The starting design was a nanobody set against an SseB N-terminal domain-containing protein from Williamsia.

Target: MDFEQERAAFFAGYGQADSLMSSLRDQRLFVPLDVDGQLFTLMLADVPWMVAFTSIDRLRAFSDAAERDPVAVRLTEVAAGVLIDEVITRGPVPTGLVVDAHSSDVMVFPPDVLDQGRGSV

Starting nanobody: QVQLVESGGGLVQAGGSLRLSCAASGFTVEIFIMAWYRQAPGKQRELVAAITIFGYKEYADFVKGRFTISRGNAKNTVYLQMNSLSVEDTAVYYCATSRGFGGVRNLDYWGQGTQVTVSS

Computed backbone of the complex, before any changes:
């Protein structure tokens, strides 16, 4: 199943965490950029959080609620596995990931979950 | 150790108000999904309200603007302000969370609940 199907199954109470994490890694996500062209992050409870979205519409809805111009917000598209392995877990501080913030479909991946779900061999 | 302790329940007349509190320990309420559920006798447990990361809120349709969920981050506590209560609101109210990647409808940790009884 793809990520959206795995997420729906997980919310319905019969999904499996390993299948969900595996499907996430292949999911392409839209990630907003800040005014300097860096990946956008938010500080919450002394932890940086990267926000990413399964669609441009969801990204723009979040950006509008955060009082950023949703039409002018720059973005990049990346596979979640690349984002986690090459950006998040290689960063200088433990960083979390939030997928589809500003919606009822939000999933929160704290730093320790992302380290455990890293695709190591 | 994750712990959730509900308080603020009690007996109230119809049309009245109550404020429920959920004191959390072992995690920070600011980051994780926090929800209020309720279970009336003979009924299944149902979502009342949820608050997600960055402060976004969801309410069940039956709330109809009468209830407000909020967080007190300094006290690591989540609140449910309940106004215009009716007999149909009589239930045990539970606070719940998931520290992982669970959604508002798949929560891992539950409090023991607080009874709300609305009399006519």

Numbered sequentially rather than by an antibody scheme, the binder's Ile53 and Phe54 in CDR2 sat in a hydrophobic patch around target Leu44 and Val98, with CDR1 alongside. In CDR3, Phe101 nestled among target Phe10, Leu20 and Phe109, while Asn106 hydrogen-bonded to the backbone of that same Phe10. All structures and outcomes here were computed, not measured.

## Step 1: Positions 32, 33 and 52

The first swaps were Phe32 to Asn, Ile33 to Thr and Thr52 to Lys. Phe32 had rested on target Pro110, and Thr52 on target Val106, which Ile33 grazed. The variant lost heavily to the start on predicted affinity. It could not be placed reliably, perhaps because polar replacements suited these nonpolar neighbours poorly.

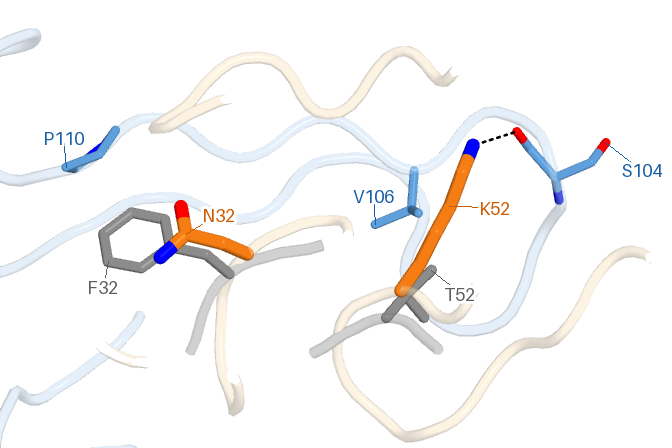
Thr52 to Lys and Phe32 to Asn near target Val106 and Pro110, with old side chains gray, new ones orange and target residues blue. The close-ups each come from a single predicted structure, whose polar contacts are dashed; the text counts only contacts that most of the models share.

## Step 2: Positions 31, 52 and 104

Ile31 went to Val, Thr52 to Ala and Val104 to Ile. Ile31 had touched target Ala45 and Trp49, and Thr52 target Val106; Val104 had no steady partner. This variant performed better in the predictions and became the working design. Val31 kept Trp49, Ala52 withdrew slightly, and Ile104 reached target Ser104 and Val106. Trimming may have let the loops settle, since binder Ile33 gained target Val108 and Tyr56 hydrogen-bonded to target Ser104's backbone.

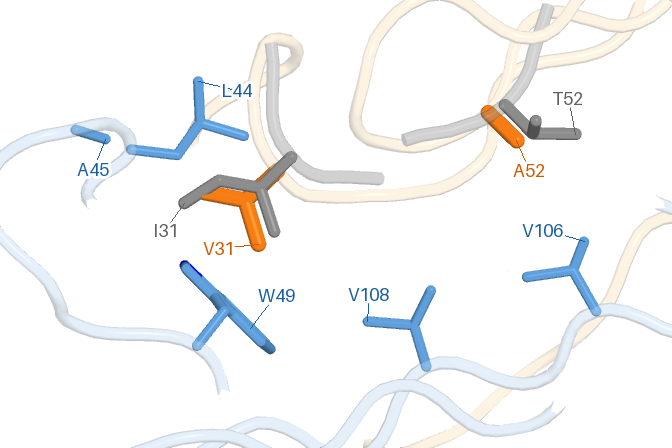
Ile31 to Val and Thr52 to Ala near target Trp49 and Val106.

## Step 3: Positions 105 and 106

Arg105 to Met and Asn106 to Tyr changed two CDR3 residues lying against target Phe11. Binding was predicted to weaken sharply. Both kept that contact and Tyr106 added target Gly13, but the hydrogen bond to target Phe10 vanished, as did one between binder Gly102 and target Val108. Extra bulk apparently could not compensate.

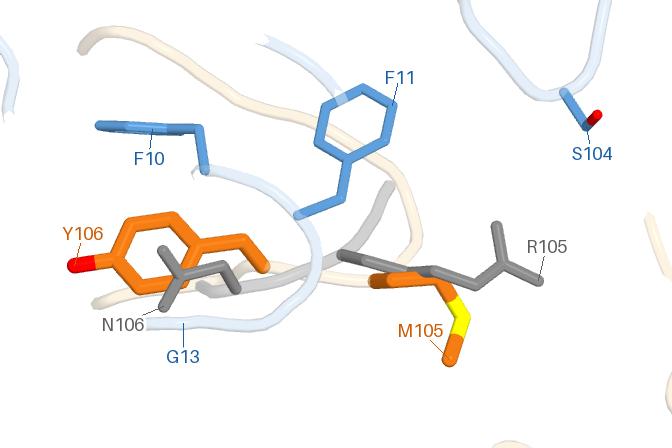
Asn106 to Tyr and Arg105 to Met near target Phe10 and Phe11.

## Step 4: Positions 30, 53 and 54

Next came Glu30 to Arg, Ile53 to Val and Phe54 to Leu, all at residues touching target Leu44. Predicted binding went steeply downward. No dependable pose emerged; the smaller CDR2 side chains may have underfilled the hydrophobic patch.

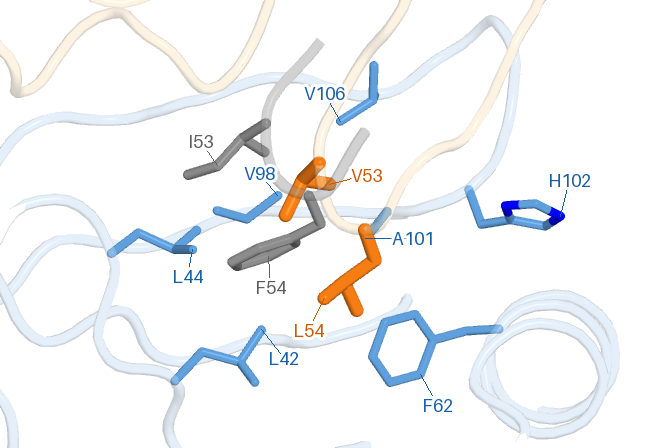
Phe54 to Leu and Ile53 to Val near target Leu42, Leu44 and Val98.

## Step 5: Positions 31 and 102

Val31, against target Trp49, went to Tyr, and Gly102, backbone-bonded to target Val108, went to Phe. The modelled consequence was a loss in binding. Tyr31 added target Ala45, and Phe102 kept the bond while reaching target Ala17 and Leu20. Binder Ile33, however, left Val108, so the rings may have shifted the fit.

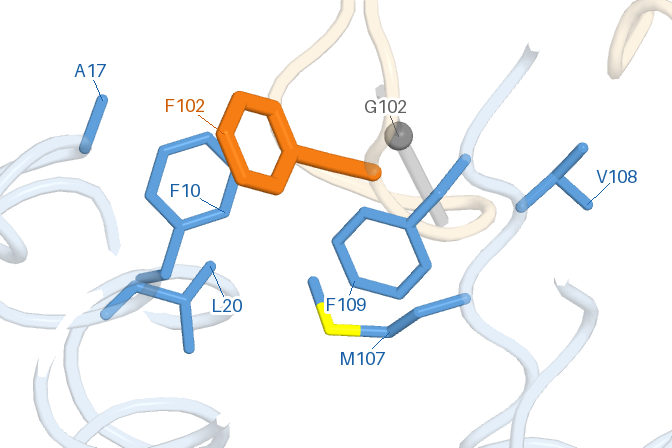
Gly102 to Phe near target Ala17, Leu20 and Val108.

## Step 6: Positions 30 and 106

Glu30 to Lys reversed a charge beside target Leu44, and Asn106 to Asp introduced one beside target Phe10. The variant was expected to bind far less readily. Lys30 moved to target Ala45, and neighbouring CDR1 contacts rearranged. Asp106 lost the bond to Phe10, plausibly because a carboxylate cannot donate a hydrogen bond as an amide can.

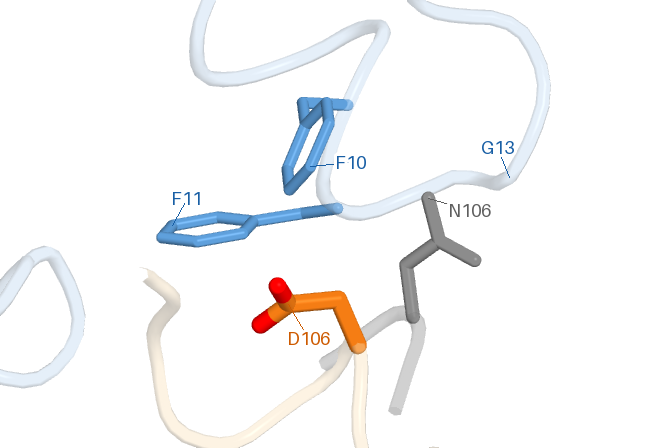
Asn106 to Asp near target Phe10 and Phe11.

## Step 7: Positions 100, 105 and 106

Gly100 went to Val, Arg105 to Met and Asn106 to Trp. The glycine had skimmed target Val108, Pro110 and Val113; the others met target Phe11. Predicted affinity fell far below the working design's. With no trustworthy pose, crowding in CDR3 is only a guess.

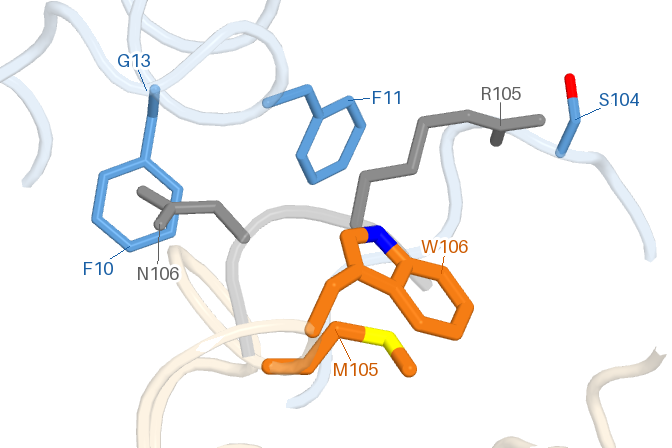
Asn106 to Trp and Arg105 to Met, overlaid on the earlier design's pose, near target Phe10 and Phe11.

## Step 8: Positions 53, 101 and 106

Ile53 to Gln, Phe101 to Tyr and Asn106 to Tyr altered contacts around both target Leu44 and target Phe10. The variant performed far worse in the modelling. Gln53 lost target Trp49 and Val98, Tyr101 lost target Met107, and Tyr106 lacked asparagine's hydrogen bond. Polar groups probably suited both greasy patches badly.

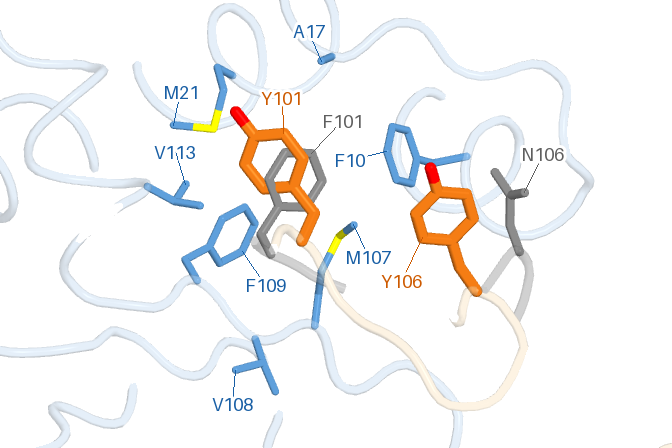
Phe101 to Tyr and Asn106 to Tyr near target Phe10, Met107 and Phe109.

## Step 9: Positions 32, 54 and 103

Phe32, on target Pro110, went to Leu; Phe54, among target Leu42, Leu44 and Val51, to Trp; and Gly103, brushing target Phe11, Val106 and Met107, to Phe. The swaps were predicted to weaken binding greatly. The binder's placement became uncertain, possibly because the larger rings did not fit.

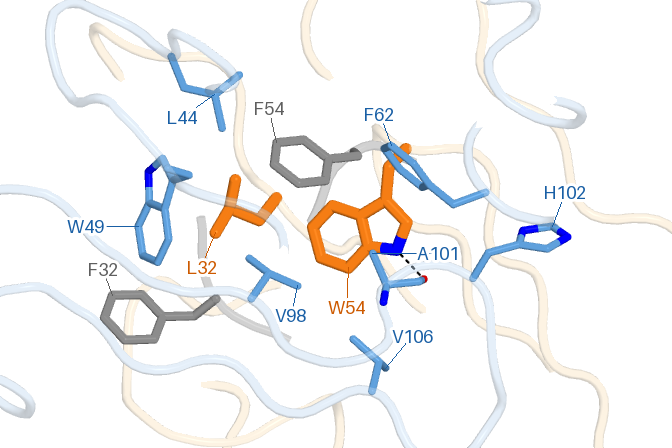
Phe54 to Trp and Phe32 to Leu near target Leu44, Trp49 and Val98.

## Step 10: Positions 33 and 103

Ile33, against target Val108, went to Thr, and the lightly engaged Gly103 went to Ile. Predicted binding moved upward, and both swaps were kept. Thr33 had no steady contact, but Ile103 settled against target Phe10, Phe11 and Met107, probably burying more hydrophobic surface. Hydrogen bonds also shuffled: binder Phe101 replaced Gly102 at target Val108, Arg105 replaced Tyr56 at target Ser104, and Asn106 lost its bond.

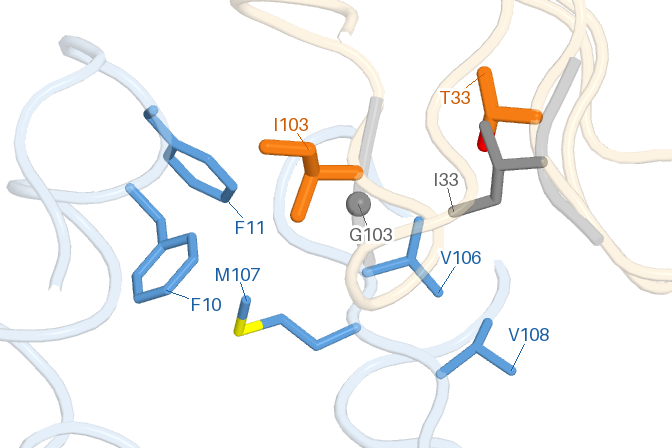
Gly103 to Ile and Ile33 to Thr near target Phe10, Phe11, Met107 and Val108.

## Step 11: Positions 56, 57 and 104

Tyr56, beside target His102 and Ser103, went to Phe; the unengaged Lys57 to Thr; and Ile104, on target Ser104 and Val106, to Pro. The computed result was a large loss. Phe56 kept its partners, but Pro104 had none, and binder Phe101 and Ile103 shed contacts. Proline's rigid backbone may have distorted CDR3.

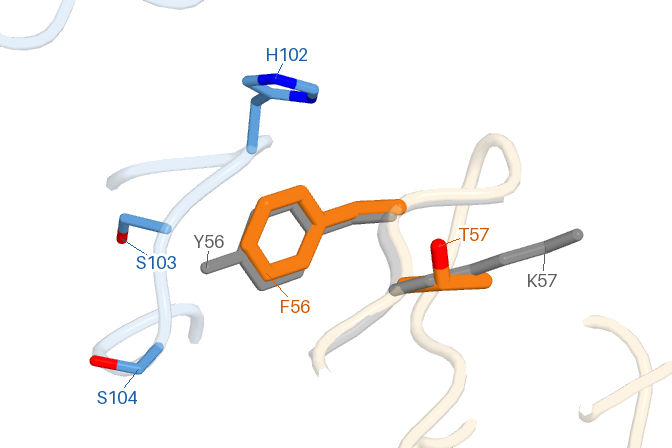
Tyr56 to Phe and Lys57 to Thr near target His102, Ser103 and Ser104.

## Step 12: Positions 30, 56 and 103

Glu30 to Leu, Tyr56 to Ser and Ile103 to His changed residues touching target Leu44, His102 and Phe10, respectively. This binder was expected to engage far less readily. No convincing pose was found; replacing the ring at 56 and the nonpolar group at 103 may have removed too much support.

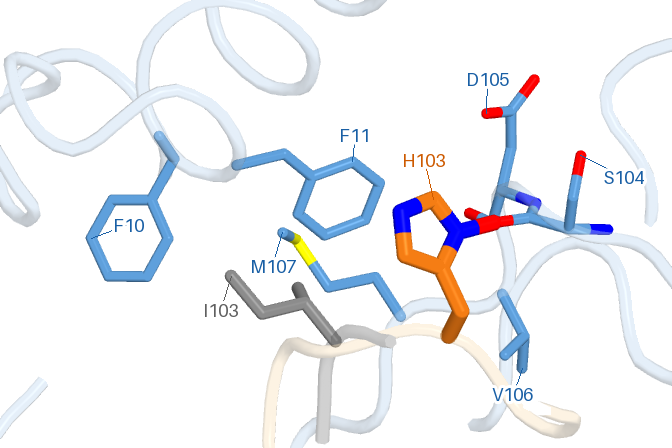
Ile103 to His near target Phe10, Phe11 and Met107.

## Step 13: Positions 55 and 98

Gly55 went to Asp in CDR2, and Ser98 to Asn in CDR3. Neither had touched the target consistently. The variant won on predicted affinity and became the working design. The new residues also stayed clear, while binder Asn106 regained its bond to target Phe10 and Arg105 lost its bond to target Ser104. The contacts do not clearly explain the gain.

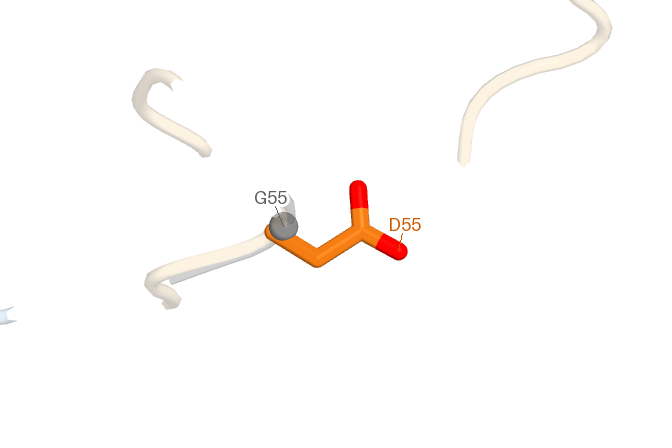
Gly55 to Asp, with no target residue close enough to draw.

## Step 14: Positions 52 and 102

Ala52 to Met and Gly102 to Leu enlarged two residues that had grazed target Val106. Modelled performance was far worse than the working design's. Met52 reached target Ser104 and Val106, Leu102 made little contact, and binder Phe101 lost target Phe10 and Ala17. The bulk may have pried it loose.

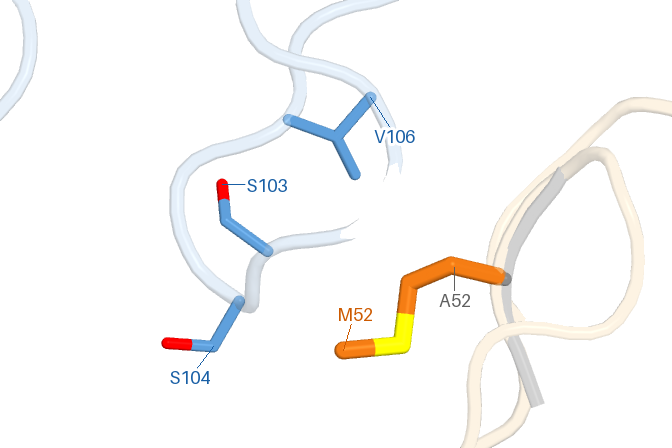
Ala52 to Met near target Ser104 and Val106.

## Step 15: Positions 32 and 103

Phe32, on target Pro110, went to Asn, and Ile103, against target Phe10, Phe11 and Met107, returned to Gly. Binding was predicted to weaken. Asn32 found no steady partner and Gly103 only skimmed the surface, suggesting that lost hydrophobic contact was the cost.

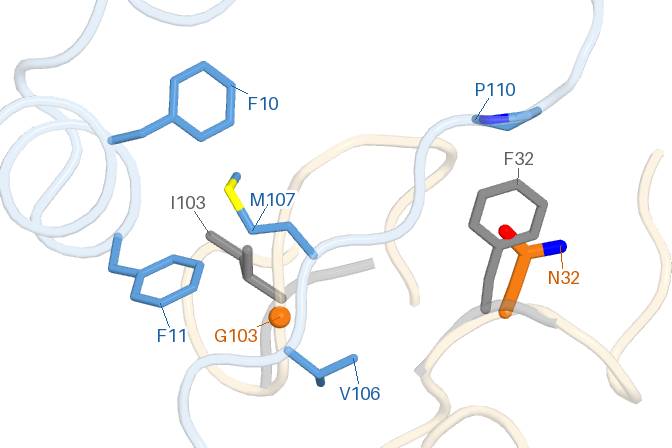
Ile103 to Gly and Phe32 to Asn near target Phe10, Phe11 and Pro110.

## Step 16: Positions 100 and 101

Gly100, just brushing target Val108, went to Ala, and Phe101, in the pocket around target Phe10 and Leu20, went to Leu. Predicted binding dropped steeply. Ala100 made only glancing contacts. Leu101 kept the backbone bond but lost target Ala17, Leu20, Met21 and Met107, probably being too small for the pocket.

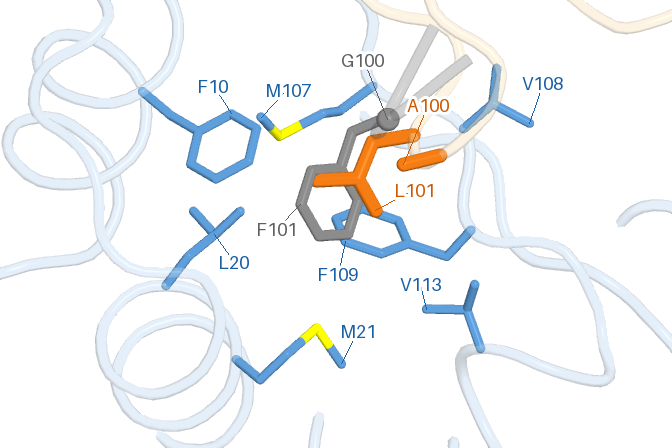
Phe101 to Leu and Gly100 to Ala near target Phe10, Leu20 and Phe109.

## What this target wants

The best design came from step 13 and was predicted to bind far better than the start. It carried Ile31 to Val, Ile33 to Thr, Thr52 to Ala, Gly55 to Asp, Ser98 to Asn, Gly103 to Ile and Val104 to Ile.

Final nanobody: QVQLVESGGGLVQAGGSLRLSCAASGFTVEVFTMAWYRQAPGKQRELVAAIAIFDYKEYADFVKGRFTISRGNAKNTVYLQMNSLSVEDTAVYYCATNRGFGIIRNLDYWGQGTQVTVSS

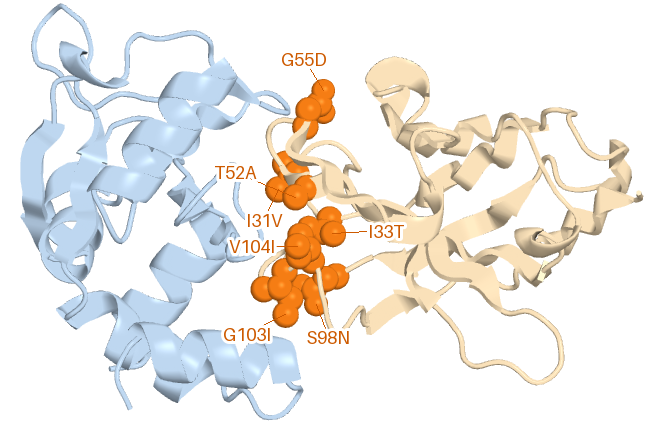
The final complex, with the target pale blue, the binder pale orange and side chains changed from the start as orange spheres.

Swaps always came in groups, so lessons about single positions are inferences. The predictions favored two hydrophobic anchors: binder Ile53 and Phe54 on the target strands around Leu44 and Val98, and binder Phe101 with Ile103 around target Phe10 and Met107. Support came from the binder's rings at 32 and 56, aliphatic side chains at 31 and 104, and hydrogen bonds from its CDR3 backbone and Asn106 to the target's backbone.

The predictions also favored keeping binder positions 52, 100 and 102 small. They went against variants that resized the anchors or made them polar, replaced Glu30 or Asn106, or put proline at 104. A bigger side chain looked useful where it filled space without unseating its neighbours.